Researcher: The target is the molybdenum cofactor carrier from Planctomycetota.

Target sequence: MQTRMLSSSSTLVRIVSGGQTGVDRGALDAALRWGLPHGGWCPRGRLAEDGTIPPFYQLMETPEVEAAERTWCNVRDSDATLIFTRGPLSGGTALTATFALQERKPLFIFPLRSGARPSGSELHHLRGWLVRKHIHVLNIAGPRESQAPGIHQQVHDSLLAWFAMLAVEISPQSSS

Starting minibinder: MDEPLEVEFGPDMEDFYKQFKALDAIRLALKAKYPDRNDPEYKRRADEVDGGMEKVLNAAVRLKYEQQERERQ

Modeller: All structures and binding outcomes here are computed, and none is measured.

Researcher: With the starting design as the reference, what do E3F and E6K do together?

Modeller: They are predicted to weaken binding greatly. In the binder's N-terminal loop, Glu6 forms a salt bridge with target Arg132 and a hydrogen bond with His125. Lys6 still lies against the target's Phe108 and Trp129, but loses both polar interactions and puts a positive charge near Arg132. Binder position 3 only grazes the target before and after, so charge repulsion is the likelier cause. The reference stays.

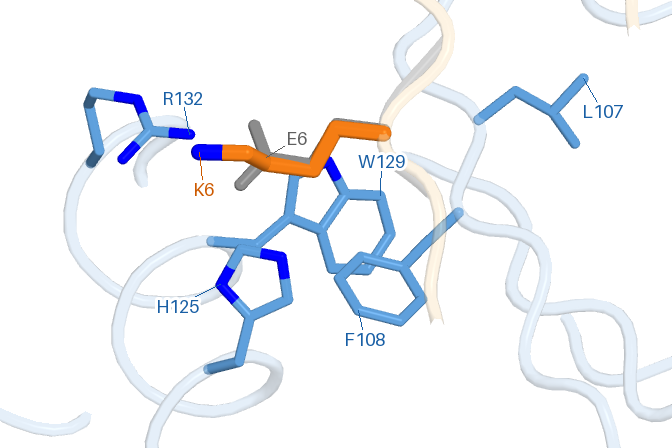
E6K near target Phe108, His125, Trp129 and Arg132, with the old side chain gray, the new one orange and target residues blue. Only one of the repeated predictions is pictured each time, with dashes for its possible hydrogen bonds; the description keeps to bonds found in a majority of the models.

Researcher: What about D2M with L5N, in the same loop?

Modeller: Predicted binding is reduced, so neither is kept. Binder Asn5 retains the backbone hydrogen bond to target Ile109 and adds one to His125, but gives up leucine's nonpolar contact with Ile109. Binder Glu6 also loses Phe108 and His125, while position 2 stays peripheral. The pair may unsettle the loop.

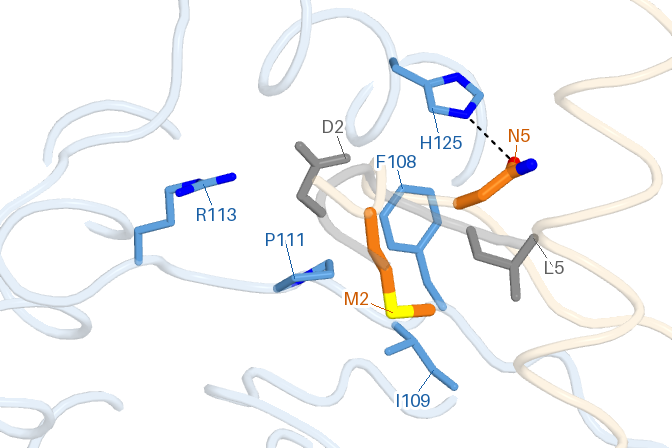
L5N and D2M with target Phe108, Ile109, Pro111, Arg113 and His125.

Researcher: And E3Y with F16E?

Modeller: Predicted binding is essentially unchanged, and the reference holds. Binder Tyr3 only brushes the target, as glutamate does. In the binder's first helix, Glu16 loses phenylalanine's contact with target Leu101, which therefore seems dispensable.

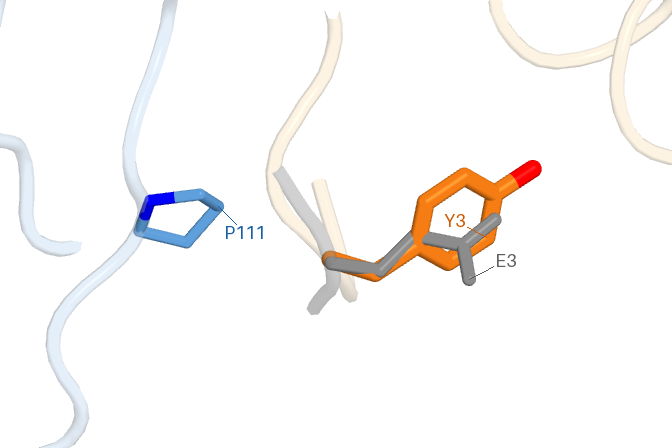
E3Y beside target Pro111.

Researcher: How does the mutant with F20Q and N58W fare?

Modeller: It is predicted to bind about as well, and is not adopted. On the binder's first helix, Gln20 keeps target Thr98 but loses Gln102. On the second, Trp58 trades a hydrogen bond to the backbone of target Leu89 for contact with Pro88, which may compensate.

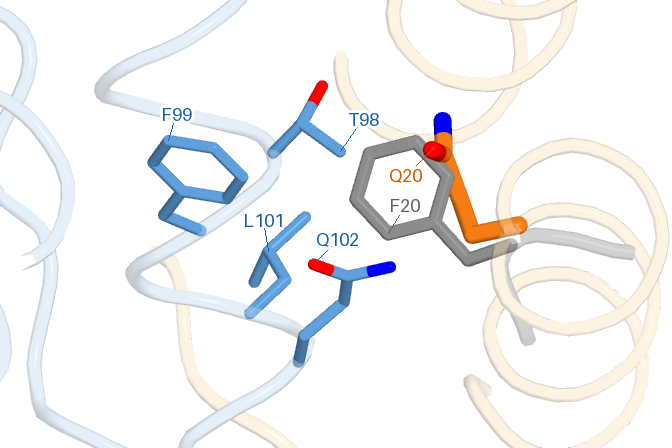
F20Q with target Thr98, Phe99, Leu101 and Gln102.

Researcher: What does R37H do?

Modeller: It leaves predicted binding about the same. Neither side chain at this binder loop position makes lasting contact with the target here. Arg37 stays.

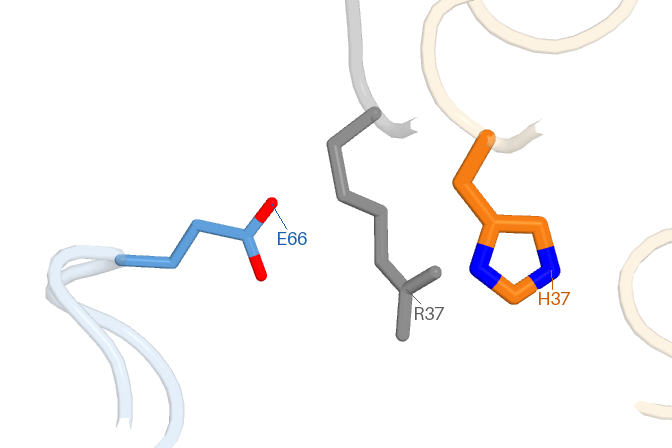
R37H and target Glu66.

Researcher: And R27H, in the first helix?

Modeller: No real change in binding is predicted. Binder Arg27 only skims the target's Leu95 and Phe99, so little is lost when histidine fails to engage them. The reference is retained.

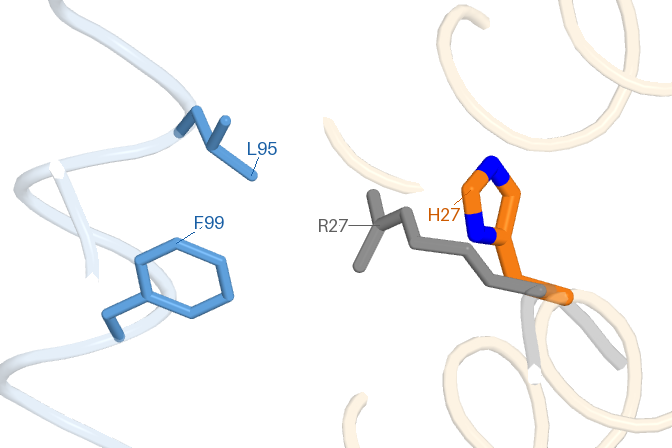
R27H near target Leu95 and Phe99.

Researcher: What happens with F16T and V61E?

Modeller: Predicted binding is greatly reduced, and the binder adopts a different pose. Binder position 16 loses target Leu101, and position 61, in the second helix, loses Ile109. Since the F16E mutant tolerates the first loss, I suspect the charge placed opposite nonpolar Ile109, though V61E is not isolated. Both are dropped.

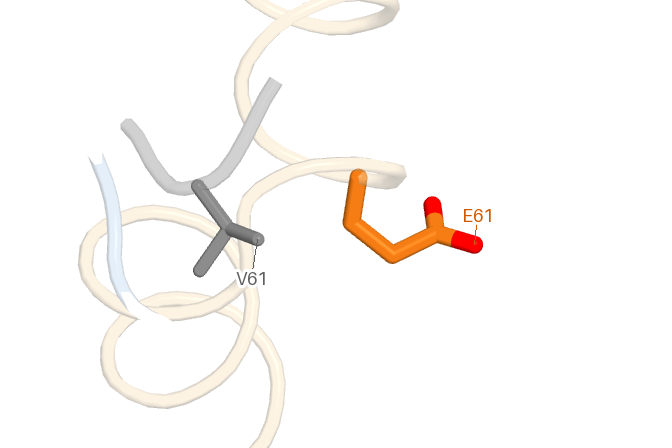
V61E, with the reference binder overlaid on the mutant's pose and no target residue close enough to draw.

Researcher: What about N58M alone?

Modeller: Predicted binding holds steady. Binder Met58 rests against the target's Pro88 and Leu89 in place of asparagine's hydrogen bond to the Leu89 backbone. That looks like an even exchange, and Asn58 stays.

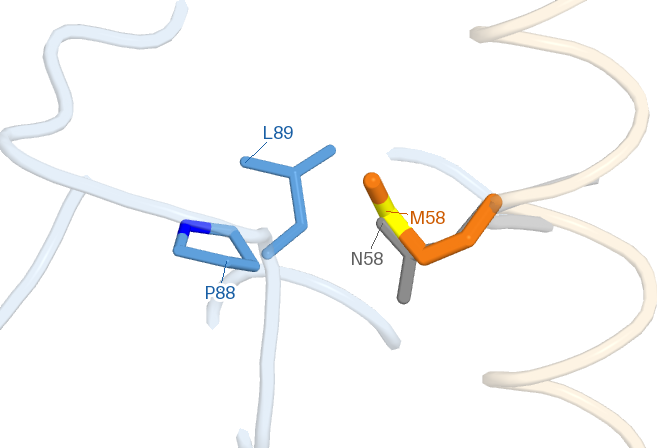
N58M with target Pro88 and Leu89.

Researcher: And E6K on its own?

Modeller: It is predicted to weaken binding severely and is discarded. The mutant cannot be placed reliably, so its contacts are uncertain. This mutation suffices for a large loss without E3F, probably because binder Lys6 would repel target Arg132 where glutamate pairs with it.

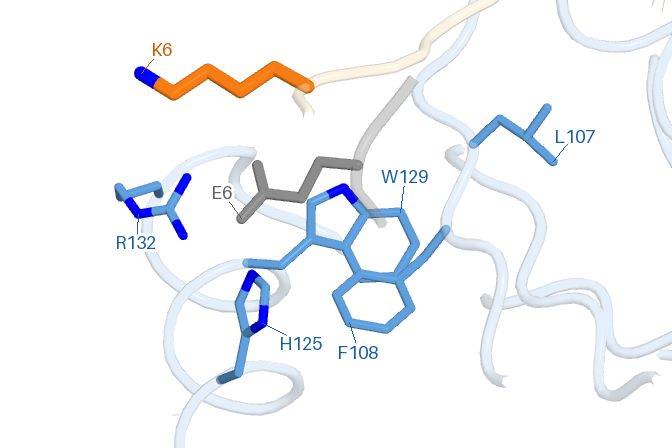
E6K overlaid on the reference pose, with target Phe108, His125, Trp129 and Arg132.

Researcher: How about D2E with L57R?

Modeller: This pair is predicted to weaken binding. Leu57, in the binder's second helix, sits against the target's nonpolar Leu89, Ala94 and Ala97. Arginine leaves Leu89, reaches Thr98 and Leu101, and hydrogen-bonds to Thr98 and the Ala94 backbone, while binder Glu2 settles against target Pro111. However, binder Val7, Tyr17 and Phe20 each lose contact, so the long, charged side chain may crowd the interface. Neither is kept.

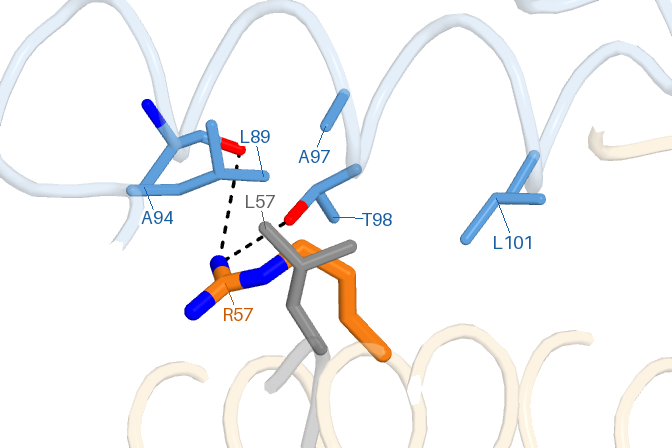
L57R among target Leu89, Ala94, Ala97, Thr98 and Leu101.

Researcher: What do F9Y and L57V give?

Modeller: Predicted binding is improved, and this mutant becomes the reference. Tyr9, in the binder's N-terminal loop, lies along target Arg104 as phenylalanine does. Binder Val57 keeps the target's Ala94 and Ala97 but lets go of Leu89. A compact nonpolar residue may suit that surface, but the contacts, which thin out elsewhere too, do not explain the gain or show which mutation provides it.

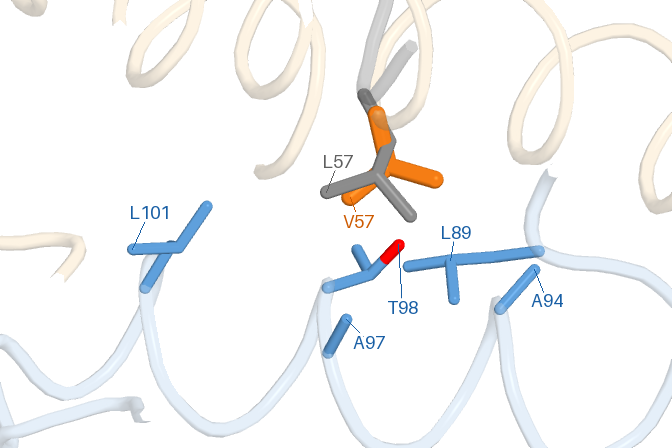
L57V among target Leu89, Ala94, Ala97, Thr98 and Leu101.

Researcher: On that reference, what does K31M do?

Modeller: Binding is predicted to stay level, so it is not taken up. The binder's first helix loses its salt bridge from Lys31 to target Glu64, while one appears between binder Asp2 and target Arg113. The Lys31 pairing seems optional.

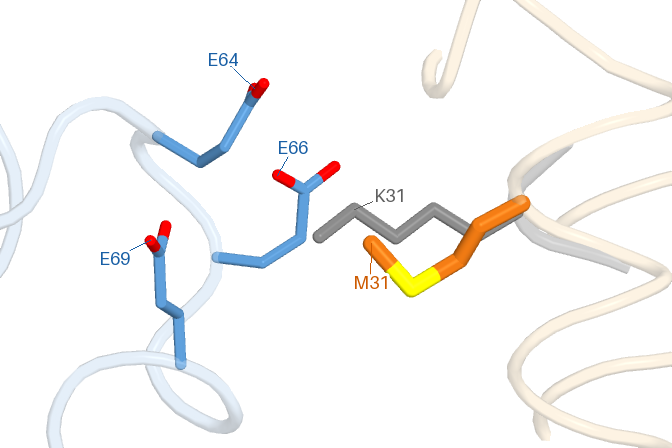
K31M near target Glu64, Glu66 and Glu69.

Researcher: And E8R, in the N-terminal loop?

Modeller: Predicted binding hardly moves. Binder Arg8 gives up the salt bridge to target Lys133 and sits near the like-charged Arg132. A new salt bridge from binder Glu14 to target Arg104 may offset this. Charge reversal appears far better tolerated here than at position 6, but Glu8 stays.

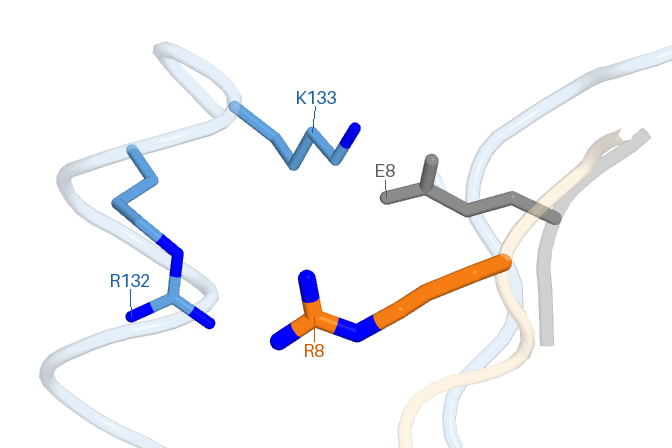
E8R with target Arg132 and Lys133.

Researcher: What about L5I with N58L?

Modeller: The mutant is predicted to bind more weakly and is set aside. Binder Ile5 keeps the backbone hydrogen bond to target Ile109. Binder Leu58 still touches the target's Pro88 and Leu89 but loses the hydrogen bond to Leu89. The earlier methionine and tryptophan mutants tolerate that loss, so the contacts give no clear explanation.

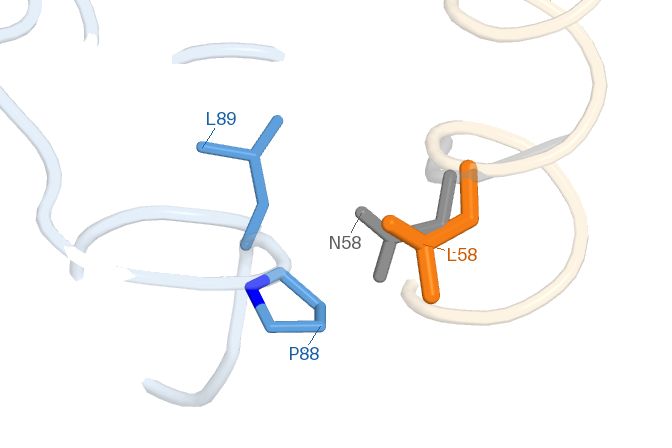
N58L beside target Pro88 and Leu89.

Researcher: And F20L with R27P?

Modeller: Predicted binding is reduced, leaving the reference in place. Binder Leu20 keeps target Thr98 but loses Leu101. Binder Pro27 touches the target's Ala68, Leu95 and Phe99, while binder Asp24 loses its hydrogen bond to target Gln102. Proline may distort the first helix, which would fit the milder results with R27H and F20Q, though neither mutation here is isolated.

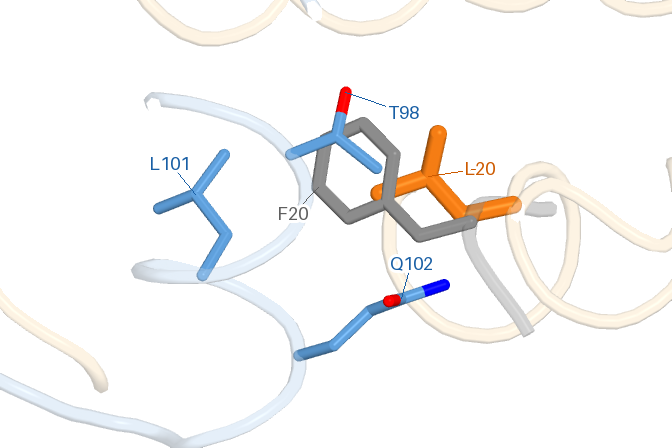
F20L with target Thr98, Leu101 and Gln102.

Researcher: What does Y17I do?

Modeller: It is predicted to strengthen binding and joins the reference. Ile17, in the binder's first helix, touches the target's Gln102 and Arg104 just as tyrosine does. The gains lie elsewhere: binder Tyr9 contacts target Leu101 and hydrogen-bonds to the Ala100 backbone, and binder Leu5 regains side-chain contact with target Ile109. The smaller residue may give the N-terminal loop room to settle.

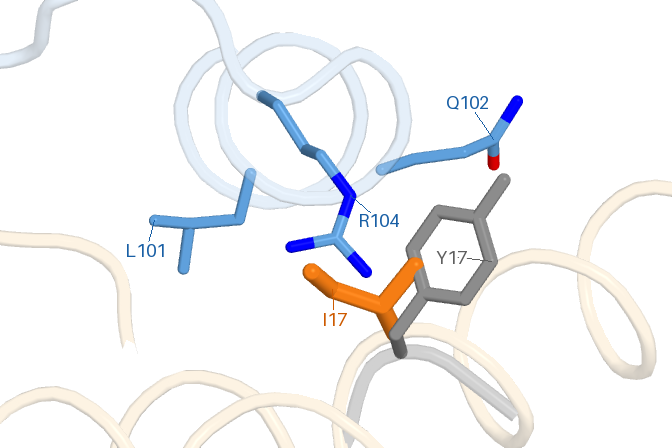
Y17I with target Leu101, Gln102 and Arg104.

Researcher: And D2G?

Modeller: Predicted binding is about the same, so Asp2 remains. This binder residue only grazes the target's Pro111 and Arg113, and glycine still brushes Pro111. Binder Tyr9 loses its hydrogen bond to target Ala100 without evident cost.

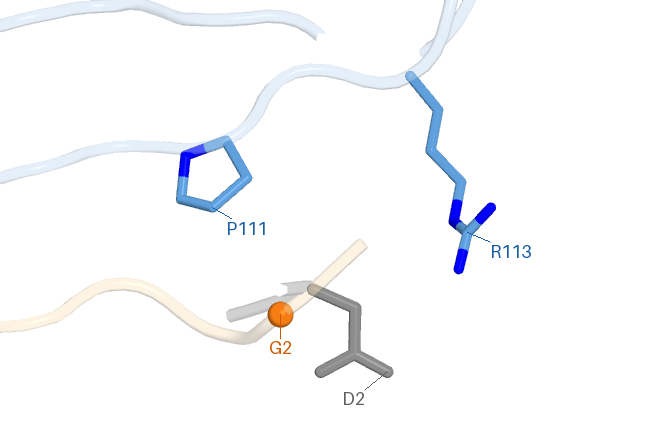
D2G near target Pro111 and Arg113.

Researcher: Which design is best overall?

Modeller: The one carrying F9Y, Y17I and L57V. It is predicted to bind far better than the start, with a confidently modelled interface.

Its sequence is: MDEPLEVEYGPDMEDFIKQFKALDAIRLALKAKYPDRNDPEYKRRADEVDGGMEKVVNAAVRLKYEQQERERQ

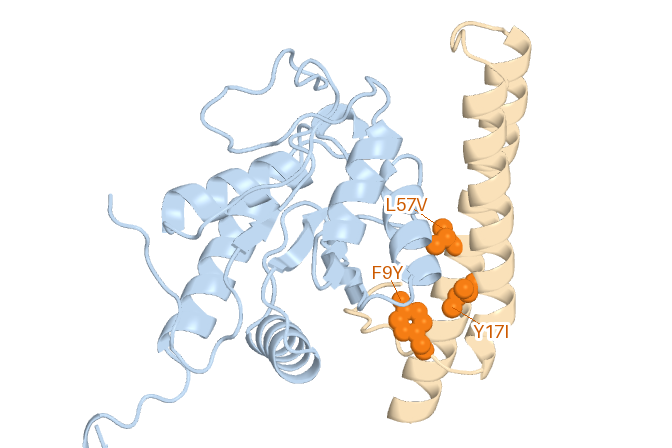
The final complex, with the target pale blue, the binder pale orange and side chains that differ from the start as orange spheres.

Researcher: What does this target want from a binder?

Modeller: The predictions favor an extended binder segment along the target's strand, with backbone hydrogen bonds from binder Leu5 and Val7 to target Ile109 and Leu107. The clearest preference is for glutamate at binder position 6, facing the target's Arg132 and His125.

On the binder's helices, they favor nonpolar side chains of modest size: Ile17 against the target's Gln102 and Arg104, Val57 against Ala94 and Ala97, and Val61 against Ile109. Binder Phe20 covers the target's Thr98, Leu101 and Gln102, and binder Tyr9 lies along Arg104 while hydrogen-bonding to nearby backbone. Support for Tyr9 and Val57 comes only as a pair. Binder positions 2, 8, 27, 31, 37 and 58 each accept a substitution with little predicted effect.

Above all, the predictions argue against lysine at binder position 6. Less certainly, since these come from paired mutations, they disfavor charges at 57 and 61, replacing Leu5, and proline within the first helix.